# Variant notes: an antibody Fv on a copper-ion-binding protein

The residue that stands out at this site is a histidine on a surface helix of the target, a copper-ion-binding protein. Its ring can take part in aromatic contacts as well as hydrogen bonds, and lysines sit on the same helix close by. Every structure and every effect on binding described here is computed by a structure prediction model; nothing has been measured.

Target: MSMVDLQVEGMSCGSCVKHVTKALQPLPGVRGVEVDLPSGRVRVSGELAQGSAPLLMALTDAGYPAKLATDASSPAATSQPKASGCHSGGTGGCGCR

Starting design, VH then VL: VH: EVQLVESGGGLVQPGGSLRLSCAASEFTISSPFMSWVRQAPGKGLEWVSVIYTSGYTRYADSVKGRFTISRDNSKNTLYLQMNSLRAEDTGVYYCARGESRRLEYWGQGTLVTVSS VL: DIQMTQSPSSLSASVGDRVTITCQASQDIDAFNNWYQQKPGKAPKLLIFDASNLQTGVPSRFSASGSGTDFTFTISSLQPEDIATYYCHQAFRMPWTFGQGTRLEIK

Predicted complex (target, then binder):
Amino acid sequence: MSMVDLQVEGMSCGSCVKHVTKALQPLPGVRGVEVDLPSGRVRVSGELAQGSAPLLMALTDAGYPAKLATDASSPAATSQPKASGCHSGGTGGCGCR
Amino acid sequence: EVQLVESGGGLVQPGGSLRLSCAASEFTISSPFMSWVRQAPGKGLEWVSVIYTSGYTRYADSVKGRFTISRDNSKNTLYLQMNSLRAEDTGVYYCARGESRRLEYWGQGTLVTVSS
Amino acid sequence: DIQMTQSPSSLSASVGDRVTITCQASQDIDAFNNWYQQKPGKAPKLLIFDASNLQTGVPSRFSASGSGTDFTFTISSLQPEDIATYYCHQAFRMPWTFGQGTRLEIK
Repeated sequence: MSMVDLQVEGMSCGSCVKHVTKALQPLPGVRGVEVDLPSGRVRVSGELAQGSAPLLMALTDAGYPAKLATDASSPAATSQPKASGCHSGGTGGCGCR
Repeated sequence: EVQLVESGGGLVQPGGSLRLSCAASEFTISSPFMSWVRQAPGKGLEWVSVIYTSGYTRYADSVKGRFTISRDNSKNTLYLQMNSLRAEDTGVYYCARGESRRLEYWGQGTLVTVSS
Repeated sequence: DIQMTQSPSSLSASVGDRVTITCQASQDIDAFNNWYQQKPGKAPKLLIFDASNLQTGVPSRFSASGSGTDFTFTISSLQPEDIATYYCHQAFRMPWTFGQGTRLEIK
């Protein structure tokens, strides 16, 4: 299972999100497409044996300029982001030790 | 008021070159994209080229390899360099500012005539 | 390339008439269809985007609908200032393409 993060230009509405998803999802090995509309980031997961090139071609053909994102934003160990405070634990509150 | 003003059109012989300019007021040309659309005399609209914020460009097949779209964000100006001009390139050239997947604002056009 | 075919190519109607123009795409373009008006001697102007949305500042007598391959543009009560050529446009796949235009005249 691989993940590829793309920076995609030209997605300004929900219709564009569906368009991008429909362009990517039929590609060989793609199992998931996650779109973050505010940032323009698209995460593609699956068995991506040919890497990012088929993904970029599909988006470019649909009229969405795209490139590989230059950074990895999430490690595999996914804890809840601290935007909602510390992890709730212990009694009553955000439970950090 | 938002305006796009094209310039640089004129009479040129086949095989010649022209550079069109499109100056914007009241908004930047860097976002989200700018496009050129042309119209031959008495004919319909033909999309020519697009440039996006990232610098990504695309061209109609009829102009690919001969025309180059570019922009200078510091001057808020879009350009179309047209080389190896042919009679079928004759027409009014419009610049347009896009939003999402539509062309929202258009200039009034500049006439290019390619004739011997 | 996706071809957009408008019908009719030209149309003559009286002030107050309901005017309908159709556009057919050669492939499914979802709702990525726009409509532009070009008055004689003027630049095109965006009227309708994404098949049915009215651009800001455009009179409510203009409307459109459709999805997939079949799109319809309507002027509910024709006004003298509506003399123009109307173009449909697909923005689904590059290269973007326009219909051949529909020239509207007042009788």

Binder residues carry the prefix H: or L: for their chain, and residues without a prefix belong to the target. Numbering is sequential along each chain, not an antibody scheme.

The histidine is His19. In the starting design L:Phe32 (CDR-L1) lies against it and Ser15, and L:Phe92 (CDR-L3) covers it from another side. The heavy chain works mostly on two loops. In CDR-H2, H:Tyr52 rests on Glu9 and Pro65 and hydrogen-bonds to the Gly63 backbone, H:Thr53 and H:Ser54 hydrogen-bond to Glu9, H:Tyr56 sits on Thr60 and Pro65, and H:Arg58 bonds to the Thr60 backbone. In CDR-H3, H:Ser100 bonds to Ser12, while H:Arg101 reaches the backbones of Ala62 and Gly63 and lies along Tyr64. L:Met94 pairs backbone to backbone with Asp61 and covers Gly63.

1. This variant carries L:Phe32 to Ala and L:Phe92 to Ala, removing both rings that lie against His19. What the pair does, basically, is sharply reduce predicted binding, and the parent stays. The model no longer places the complex with confidence, so no new contacts can be read. The likely reason is the loss of aromatic surface around His19, though the two positions can't be separated here.

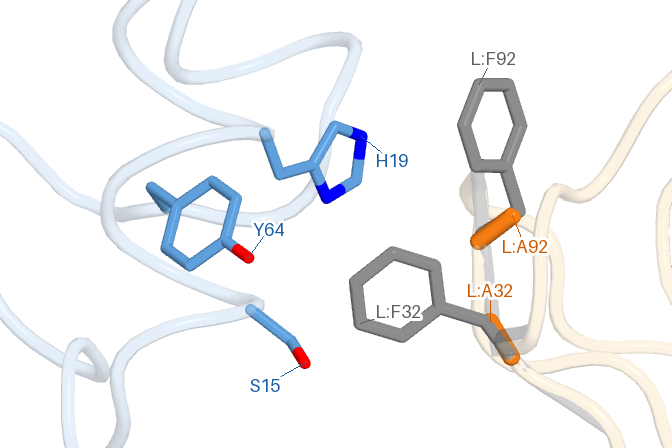
L:Phe32 to Ala and L:Phe92 to Ala near target residues Ser15, His19 and Tyr64, with the old side chains gray, the new ones orange and the target blue. Here and below, any dashes link polar atoms that lie close in one sampled model; the description keeps to bonds found in a majority of the models.

2. Here L:Phe92 to Trp is the only substitution; the Phe lies against His19. L:Phe92 to Trp in the binder, when compared with the parent, produces far tighter predicted binding, and the variant becomes the new parent. L:Trp92 covers both His19 and Lys22, and its backbone hydrogen-bonds to His19. Elsewhere L:Asp30 gains a salt bridge with Lys18, while H:Thr53 loses one of its hydrogen bonds to Glu9 and keeps the backbone one. The larger aromatic surface probably accounts for the added cover.

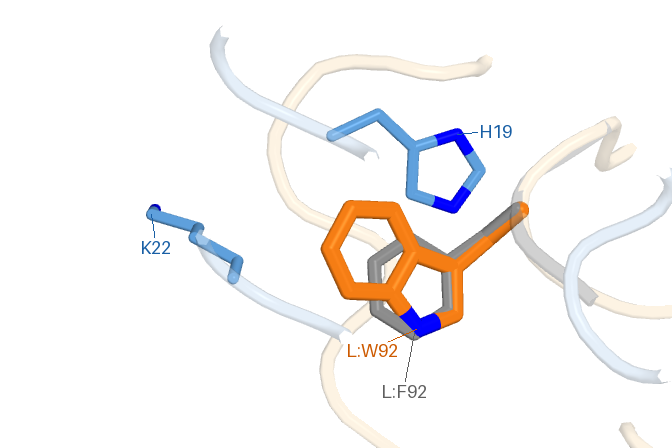
L:Phe92 to Trp beside target residues His19 and Lys22.

3. The substitutions are H:Tyr52 to Phe and H:Arg102 to Tyr. H:Tyr52 touches Glu9 and Pro65 and bonds to the Gly63 backbone; H:Arg102 has no steady contact. Predicted engagement of the target by this variant wanes, and the parent is kept. H:Phe52 still lies on Gly63 and Pro65 but has no hydrogen bond, and H:Tyr102 only grazes Gly95, Cys96 and Arg97. The contacts of H:Ser100 with Ser12 and of H:Arg101 with Cys16 also go. Loss of the Tyr hydroxyl is a plausible part of the cause, but the second substitution clouds it.

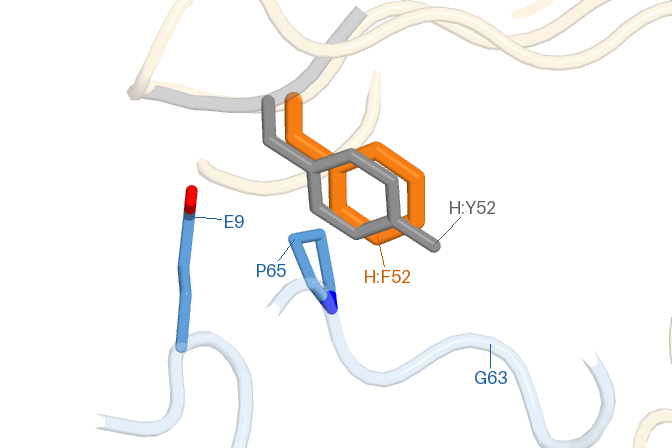
H:Tyr52 to Phe near target residues Glu9, Gly63 and Pro65.

4. L:Phe32 to Tyr is paired with L:Phe49 to Gly. L:Phe32 sits against Ser15 and His19, and L:Phe49, a framework residue, has no steady target contact. What the pair does, basically, is reduce predicted binding, so the parent remains. L:Tyr32 keeps the old contacts and even adds hydrogen bonds to the backbones of Ser15 and His19, while H:Arg101 loses its contact with Cys16. The contacts at position 32 therefore don't explain the result; losing the bulk of L:Phe49 may disturb the binder itself.

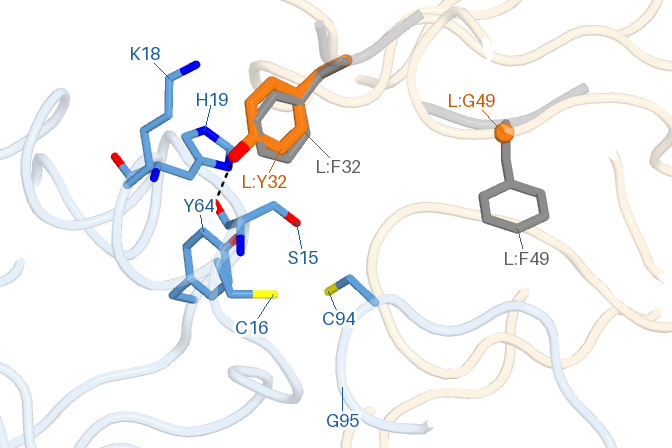
L:Phe32 to Tyr and L:Phe49 to Gly, with target residues including Ser15, Cys16, Lys18, His19 and Tyr64.

5. Two light-chain loop residues become glycine: L:Asn53 to Gly, at a position without steady contact, and L:Ala91 to Gly, where the Ala only grazes His19. The glycine pair in the binder, when compared with the parent, produces looser predicted binding, and the parent stands. Both positions touch the target no more and no less than before, but H:Ser100 loses its bond to Ser12 and H:Arg101 its contact with Cys16. Glycine's extra flexibility could loosen the loops, though the contacts don't show this directly.

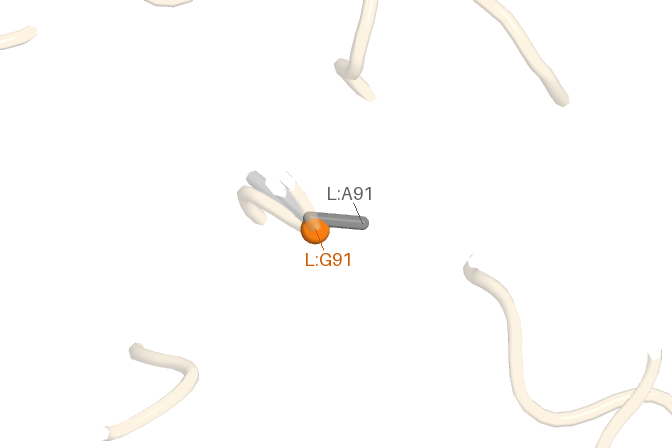
L:Ala91 to Gly, with no target residue close enough to be drawn.

6. H:Ser54 to Gly joins L:Phe32 to Met. H:Ser54 holds Glu9 through both its backbone and its side chain, and L:Phe32 lies on Ser15 and His19. Predicted engagement of the target by this variant declines, and the parent is retained. H:Gly54 keeps only the backbone bond, and L:Met32 covers the same two residues as the Phe. H:Tyr52 also loses its contact with Glu9, and H:Thr53 its backbone bond there. The weakened hold on Glu9 is the likelier cause, since the contacts at L:32 look preserved.

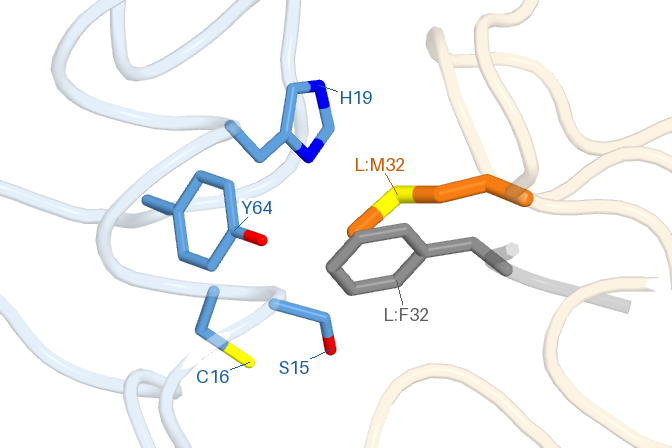
L:Phe32 to Met near target residues Ser15, Cys16, His19 and Tyr64.

7. The pair is H:Arg58 to Lys and L:Met94 to Tyr. H:Arg58 lies on Thr60 and bonds to its backbone; L:Met94 pairs with the Asp61 backbone and covers Gly63. What these substitutions do, basically, is lower predicted binding, and the parent carries on. H:Lys58 merely grazes Asp61, and L:Tyr94 still covers Gly63 but loses the backbone pairing. H:Arg101 also leaves Cys16. Lysine has fewer hydrogen-bonding groups than arginine, which may matter at Thr60, but either substitution could be responsible.

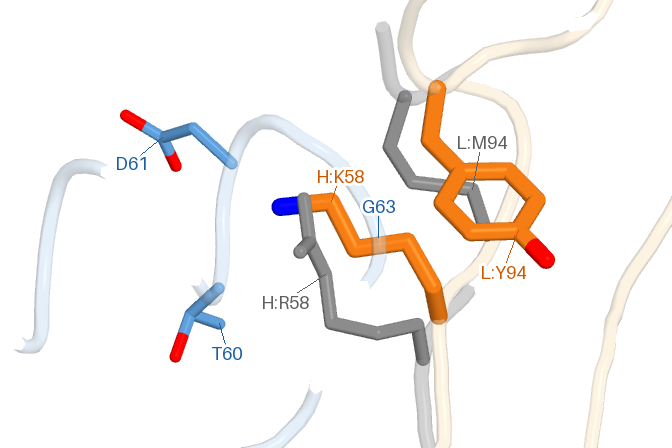
H:Arg58 to Lys and L:Met94 to Tyr near target residues Thr60, Asp61 and Gly63.

8. H:Tyr52 to Lys is combined with L:Asp30 to Leu. H:Tyr52 touches Glu9 and Pro65 and bonds to the Gly63 backbone, while L:Asp30 forms salt bridges with Lys18 and Lys22. The pair in the binder, when compared with the parent, produces much looser predicted binding, and the parent is unchanged. The predicted complex is too uncertain to read new contacts. Swapping an acid for a neutral Leu beside two lysines removes a charge match, and an aromatic contact goes as well; the two losses can't be weighed apart.

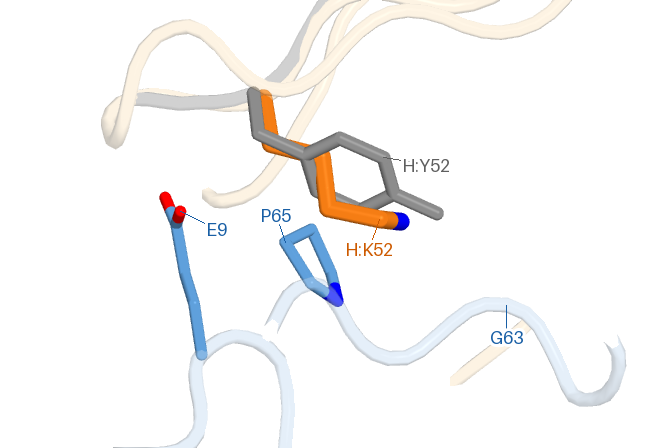
H:Tyr52 to Lys near target residues Glu9, Gly63 and Pro65.

9. The substitutions are L:Asn53 to Tyr and L:Arg93 to Asn. L:Asn53 has no steady contact, and L:Arg93 forms a salt bridge with Asp61. Predicted engagement of the target by this variant weakens, leaving the parent in place. L:Tyr53 finds no steady partner, and L:Asn93 only skims His19, Asp61 and Ala62. H:Arg101 loses Cys16 too. The missing positive charge opposite Asp61 is a reasonable suspect, since asparagine cannot form a salt bridge.

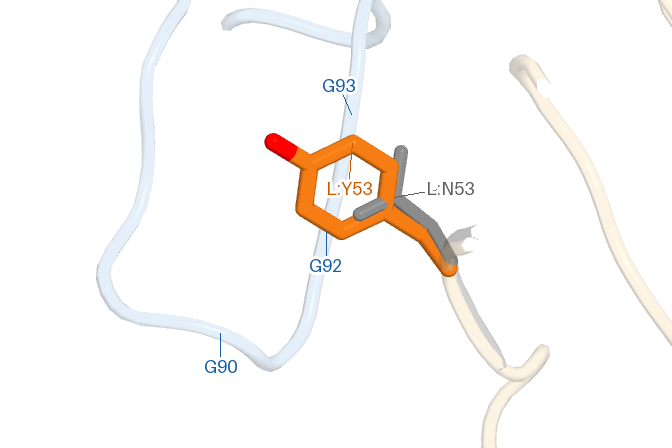
L:Asn53 to Tyr, with target residues Gly90, Gly92 and Gly93.

10. L:Phe49 to Tyr comes with L:Asp50 to Ser. L:Phe49 has no steady target contact, and L:Asp50 just grazes Ser15. What the pair does, basically, is reduce predicted binding, and the parent holds. Neither new residue makes a steady contact. The slight touch lost at Ser15 seems too little to account for the drop, so the contacts leave it largely unexplained.

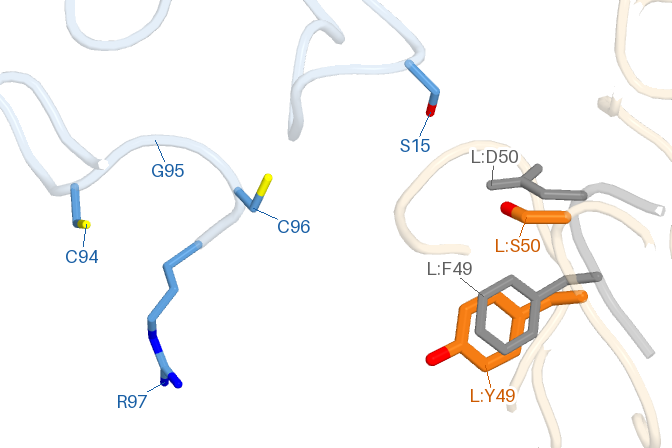
L:Phe49 to Tyr and L:Asp50 to Ser, with target residues Ser15, Cys94, Gly95, Cys96 and Arg97.

11. H:Ser54 to Ala and H:Tyr56 to Ile both fall in CDR-H2. H:Ser54 bonds to Glu9 through backbone and side chain, and H:Tyr56 lies on Thr60 and Pro65. The pair in the binder, when compared with the parent, produces far looser predicted binding, and the parent is kept. H:Ala54 retains only the backbone bond, H:Ile56 reaches Pro65 but not Thr60, and H:Tyr52 loses its contact with Glu9. A lost hydroxyl and a lost aromatic ring probably both contribute, in unknown shares.

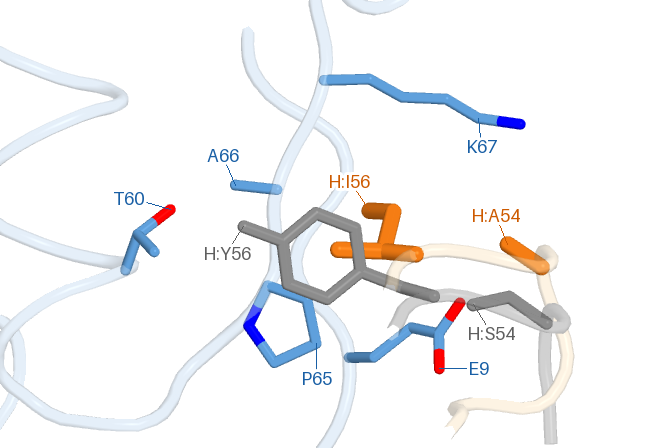
H:Ser54 to Ala and H:Tyr56 to Ile, with target residues including Glu9, Thr60 and Pro65.

12. H:Ser100 to Lys is paired with L:Phe49 to Lys. H:Ser100 hydrogen-bonds to Ser12; L:Phe49 has no steady target contact. Predicted engagement of the target by this variant slackens, and the parent stays. H:Lys100 only skims Ser12 and L:Lys49 touches nothing steadily. H:Arg58 gains a salt bridge with Asp61, while H:Arg101 leaves Cys16. Lysine is long and charged, and seems a poor replacement for a small polar residue at Ser12, although the framework substitution may also cost something.

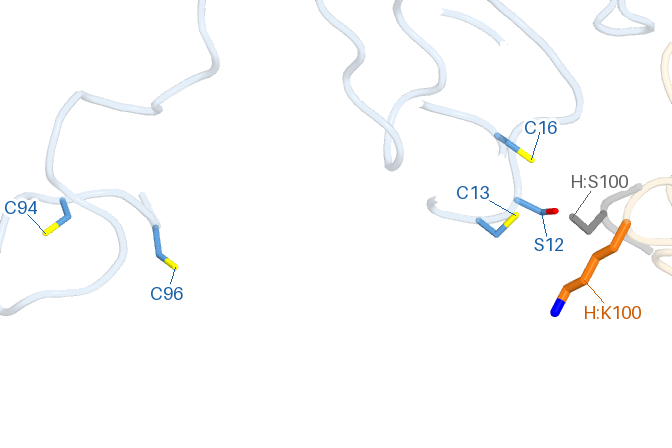
H:Ser100 to Lys, with target residues Ser12, Cys13, Cys16, Cys94 and Cys96.

13. H:Ser100 to His is made with L:Ala91 to Ser. H:Ser100 bonds to Ser12, and L:Ala91 grazes His19. What the pair does, basically, is improve predicted binding, and this variant becomes the new parent. H:His100 keeps the bond to Ser12, adds one to the Cys96 backbone and lies against Cys96; L:Ser91 touches His19 as lightly as the Ala. The new contacts point to the histidine, which is both polar and aromatic, but no variant tests it alone.

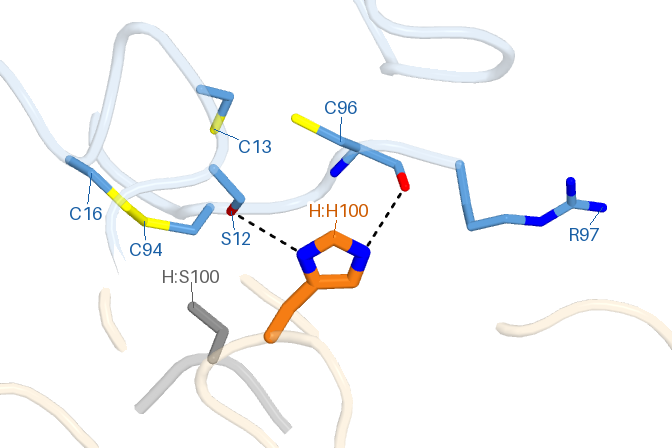
H:Ser100 to His, with target residues including Ser12, Cys13, Cys16 and Cys96.

14. Both substitutions are in CDR-L1: L:Ala31 to Gln and L:Phe32 to Thr. L:Ala31 grazes Gly93, and L:Phe32 lies on Ser15 and His19. The pair in the binder, when compared with the parent, produces looser predicted binding, and the parent continues. L:Gln31 brushes Lys18 and L:Thr32 has no steady contact. H:Arg101 turns to His19, losing its bonds to the Ala62 and Gly63 backbones. A small Thr likely cannot replace the cover of the Phe ring.

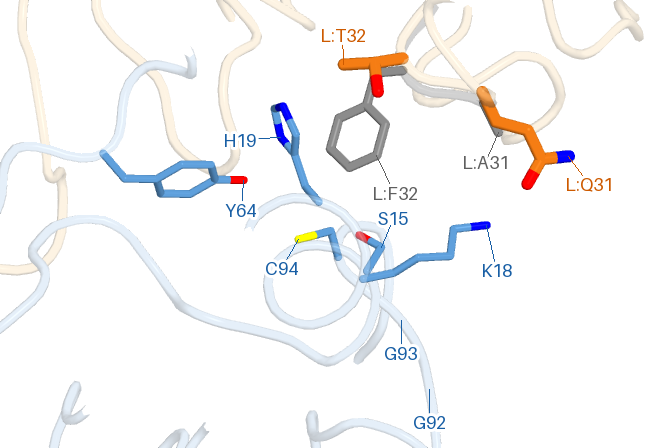
L:Ala31 to Gln and L:Phe32 to Thr, with target residues including Ser15, Lys18, His19 and Tyr64.

15. H:Tyr52 to Lys appears again, now with L:Ser91 to Glu. H:Tyr52 has its contacts with Glu9, Pro65 and the Gly63 backbone; L:Ser91 only grazes His19. Predicted engagement of the target by this variant diminishes, and the parent is retained. H:Lys52 keeps the bond to Gly63 but not the cover over Glu9 and Pro65, and L:Glu91 still just grazes His19. The whole pose shifts, and H:Thr53 and H:Ser54 lose their backbone bonds to Glu9. Loss of the aromatic ring is a likely factor, though the shift blurs the comparison.

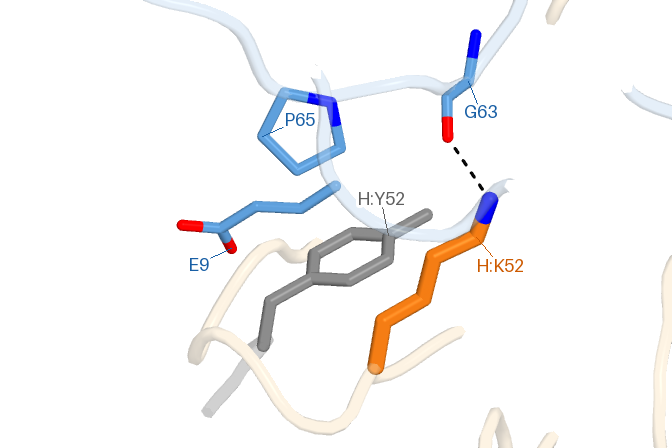
H:Tyr52 to Lys near target residues Glu9, Gly63 and Pro65, in the variant that also carries L:Ser91 to Glu.

16. L:Phe32 to Trp is joined by L:Met94 to Arg. L:Phe32 lies on Ser15 and His19; L:Met94 pairs with the Asp61 backbone and covers Gly63. What the pair does, basically, is weaken predicted binding, so the parent remains. L:Trp32 covers the same two residues, and L:Arg94 keeps the backbone pairing but loses Gly63. The exchange of a hydrophobic side chain for a charged one at L:94 may explain this, although a poorer fit of the bulkier Trp is not excluded.

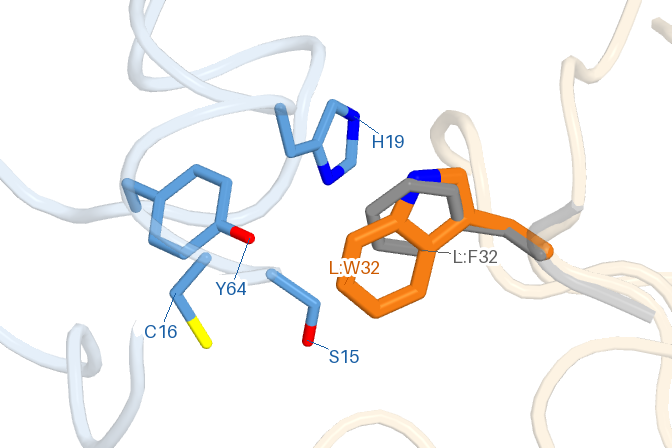
L:Phe32 to Trp near target residues Ser15, Cys16, His19 and Tyr64.

17. H:Thr53 to Lys is combined with H:Arg101 to Leu. H:Thr53 bonds to Glu9 through its backbone, and H:Arg101 bonds to the backbones of Ala62 and Gly63 and lies along Tyr64. The pair in the binder, when compared with the parent, produces tighter predicted binding, and the variant is carried forward. H:Lys53 keeps the backbone bond, and H:Leu101 lies on Gly63 and Tyr64. L:Asp50 gains a bond to Ser15 and L:Asp30 a contact with Lys22, while the salt bridges from L:Asp30 to Lys18 and L:Arg93 to Asp61 are lost. Hydrophobic cover by Leu may outweigh the lost bonds, but the share of each substitution is unknown.

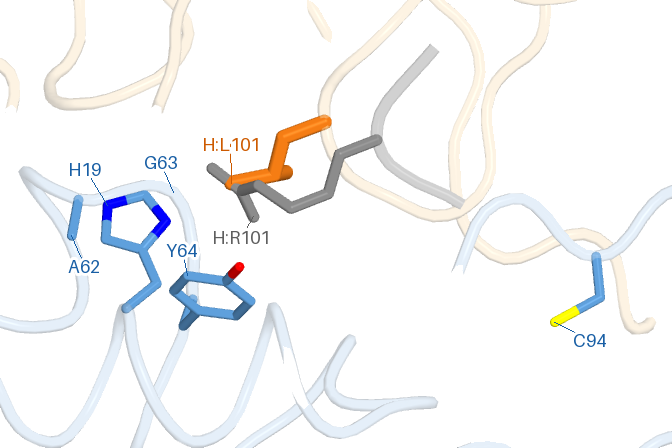
H:Arg101 to Leu, with target residues His19, Ala62, Gly63, Tyr64 and Cys94.

The variant in paragraph 17 is the overall best, and its predicted binding is far better than the starting design's. It carries H:Thr53 to Lys, H:Ser100 to His, H:Arg101 to Leu, L:Ala91 to Ser and L:Phe92 to Trp.

Best design, VH then VL: VH: EVQLVESGGGLVQPGGSLRLSCAASEFTISSPFMSWVRQAPGKGLEWVSVIYKSGYTRYADSVKGRFTISRDNSKNTLYLQMNSLRAEDTGVYYCARGEHLRLEYWGQGTLVTVSS VL: DIQMTQSPSSLSASVGDRVTITCQASQDIDAFNNWYQQKPGKAPKLLIFDASNLQTGVPSRFSASGSGTDFTFTISSLQPEDIATYYCHQSWRMPWTFGQGTRLEIK

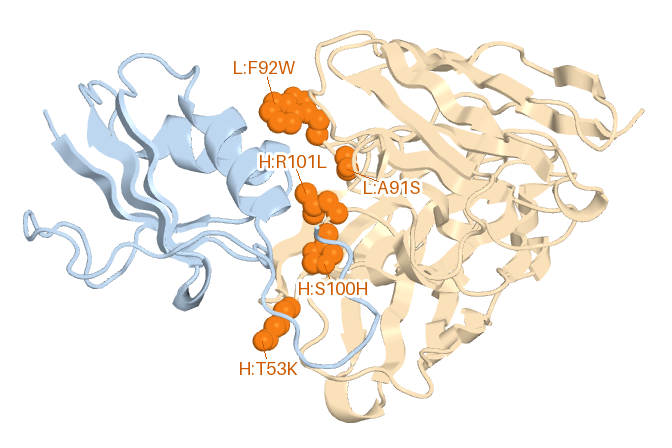
The whole complex of the best design, target pale blue and binder pale orange, with the side chains that differ from the start as orange spheres.

What this target wants from a binder, as far as the predictions go, is aromatic cover on the His19 helix and a close hydrogen-bonded fit along its loops. The clearest lesson is at L:92, where Trp, tested alone, is strongly favored over Phe. At L:32 the predictions favor keeping Phe: Ala, Tyr, Met, Thr and Trp all appear in weaker variants, though always with a partner substitution.

Around Glu9, Thr60 and Pro65, the predictions favor Tyr at H:52 and H:56 and Ser at H:54. Phe or Lys at H:52, Gly or Ala at H:54 and Ile at H:56 all come with losses, again in pairs. Arg at H:58 looks preferable to Lys. In CDR-H3, a side chain both polar and aromatic, His, suits H:100 near Ser12 and Cys96 better than Lys does, and hydrophobic Leu suits H:101 beside Tyr64; both gains come from paired substitutions.

An acid at L:30 matches Lys18 and Lys22, and Met at L:94 seems better than Tyr or Arg. It also seems wise to leave L:Phe49 alone, since Gly, Tyr and Lys there all accompany weaker predictions despite its lack of steady target contact. What to avoid, then, is stripping aromatic rings from the His19 and Pro65 surfaces, removing the side-chain bond to Glu9, or losing the negative charge facing the lysines.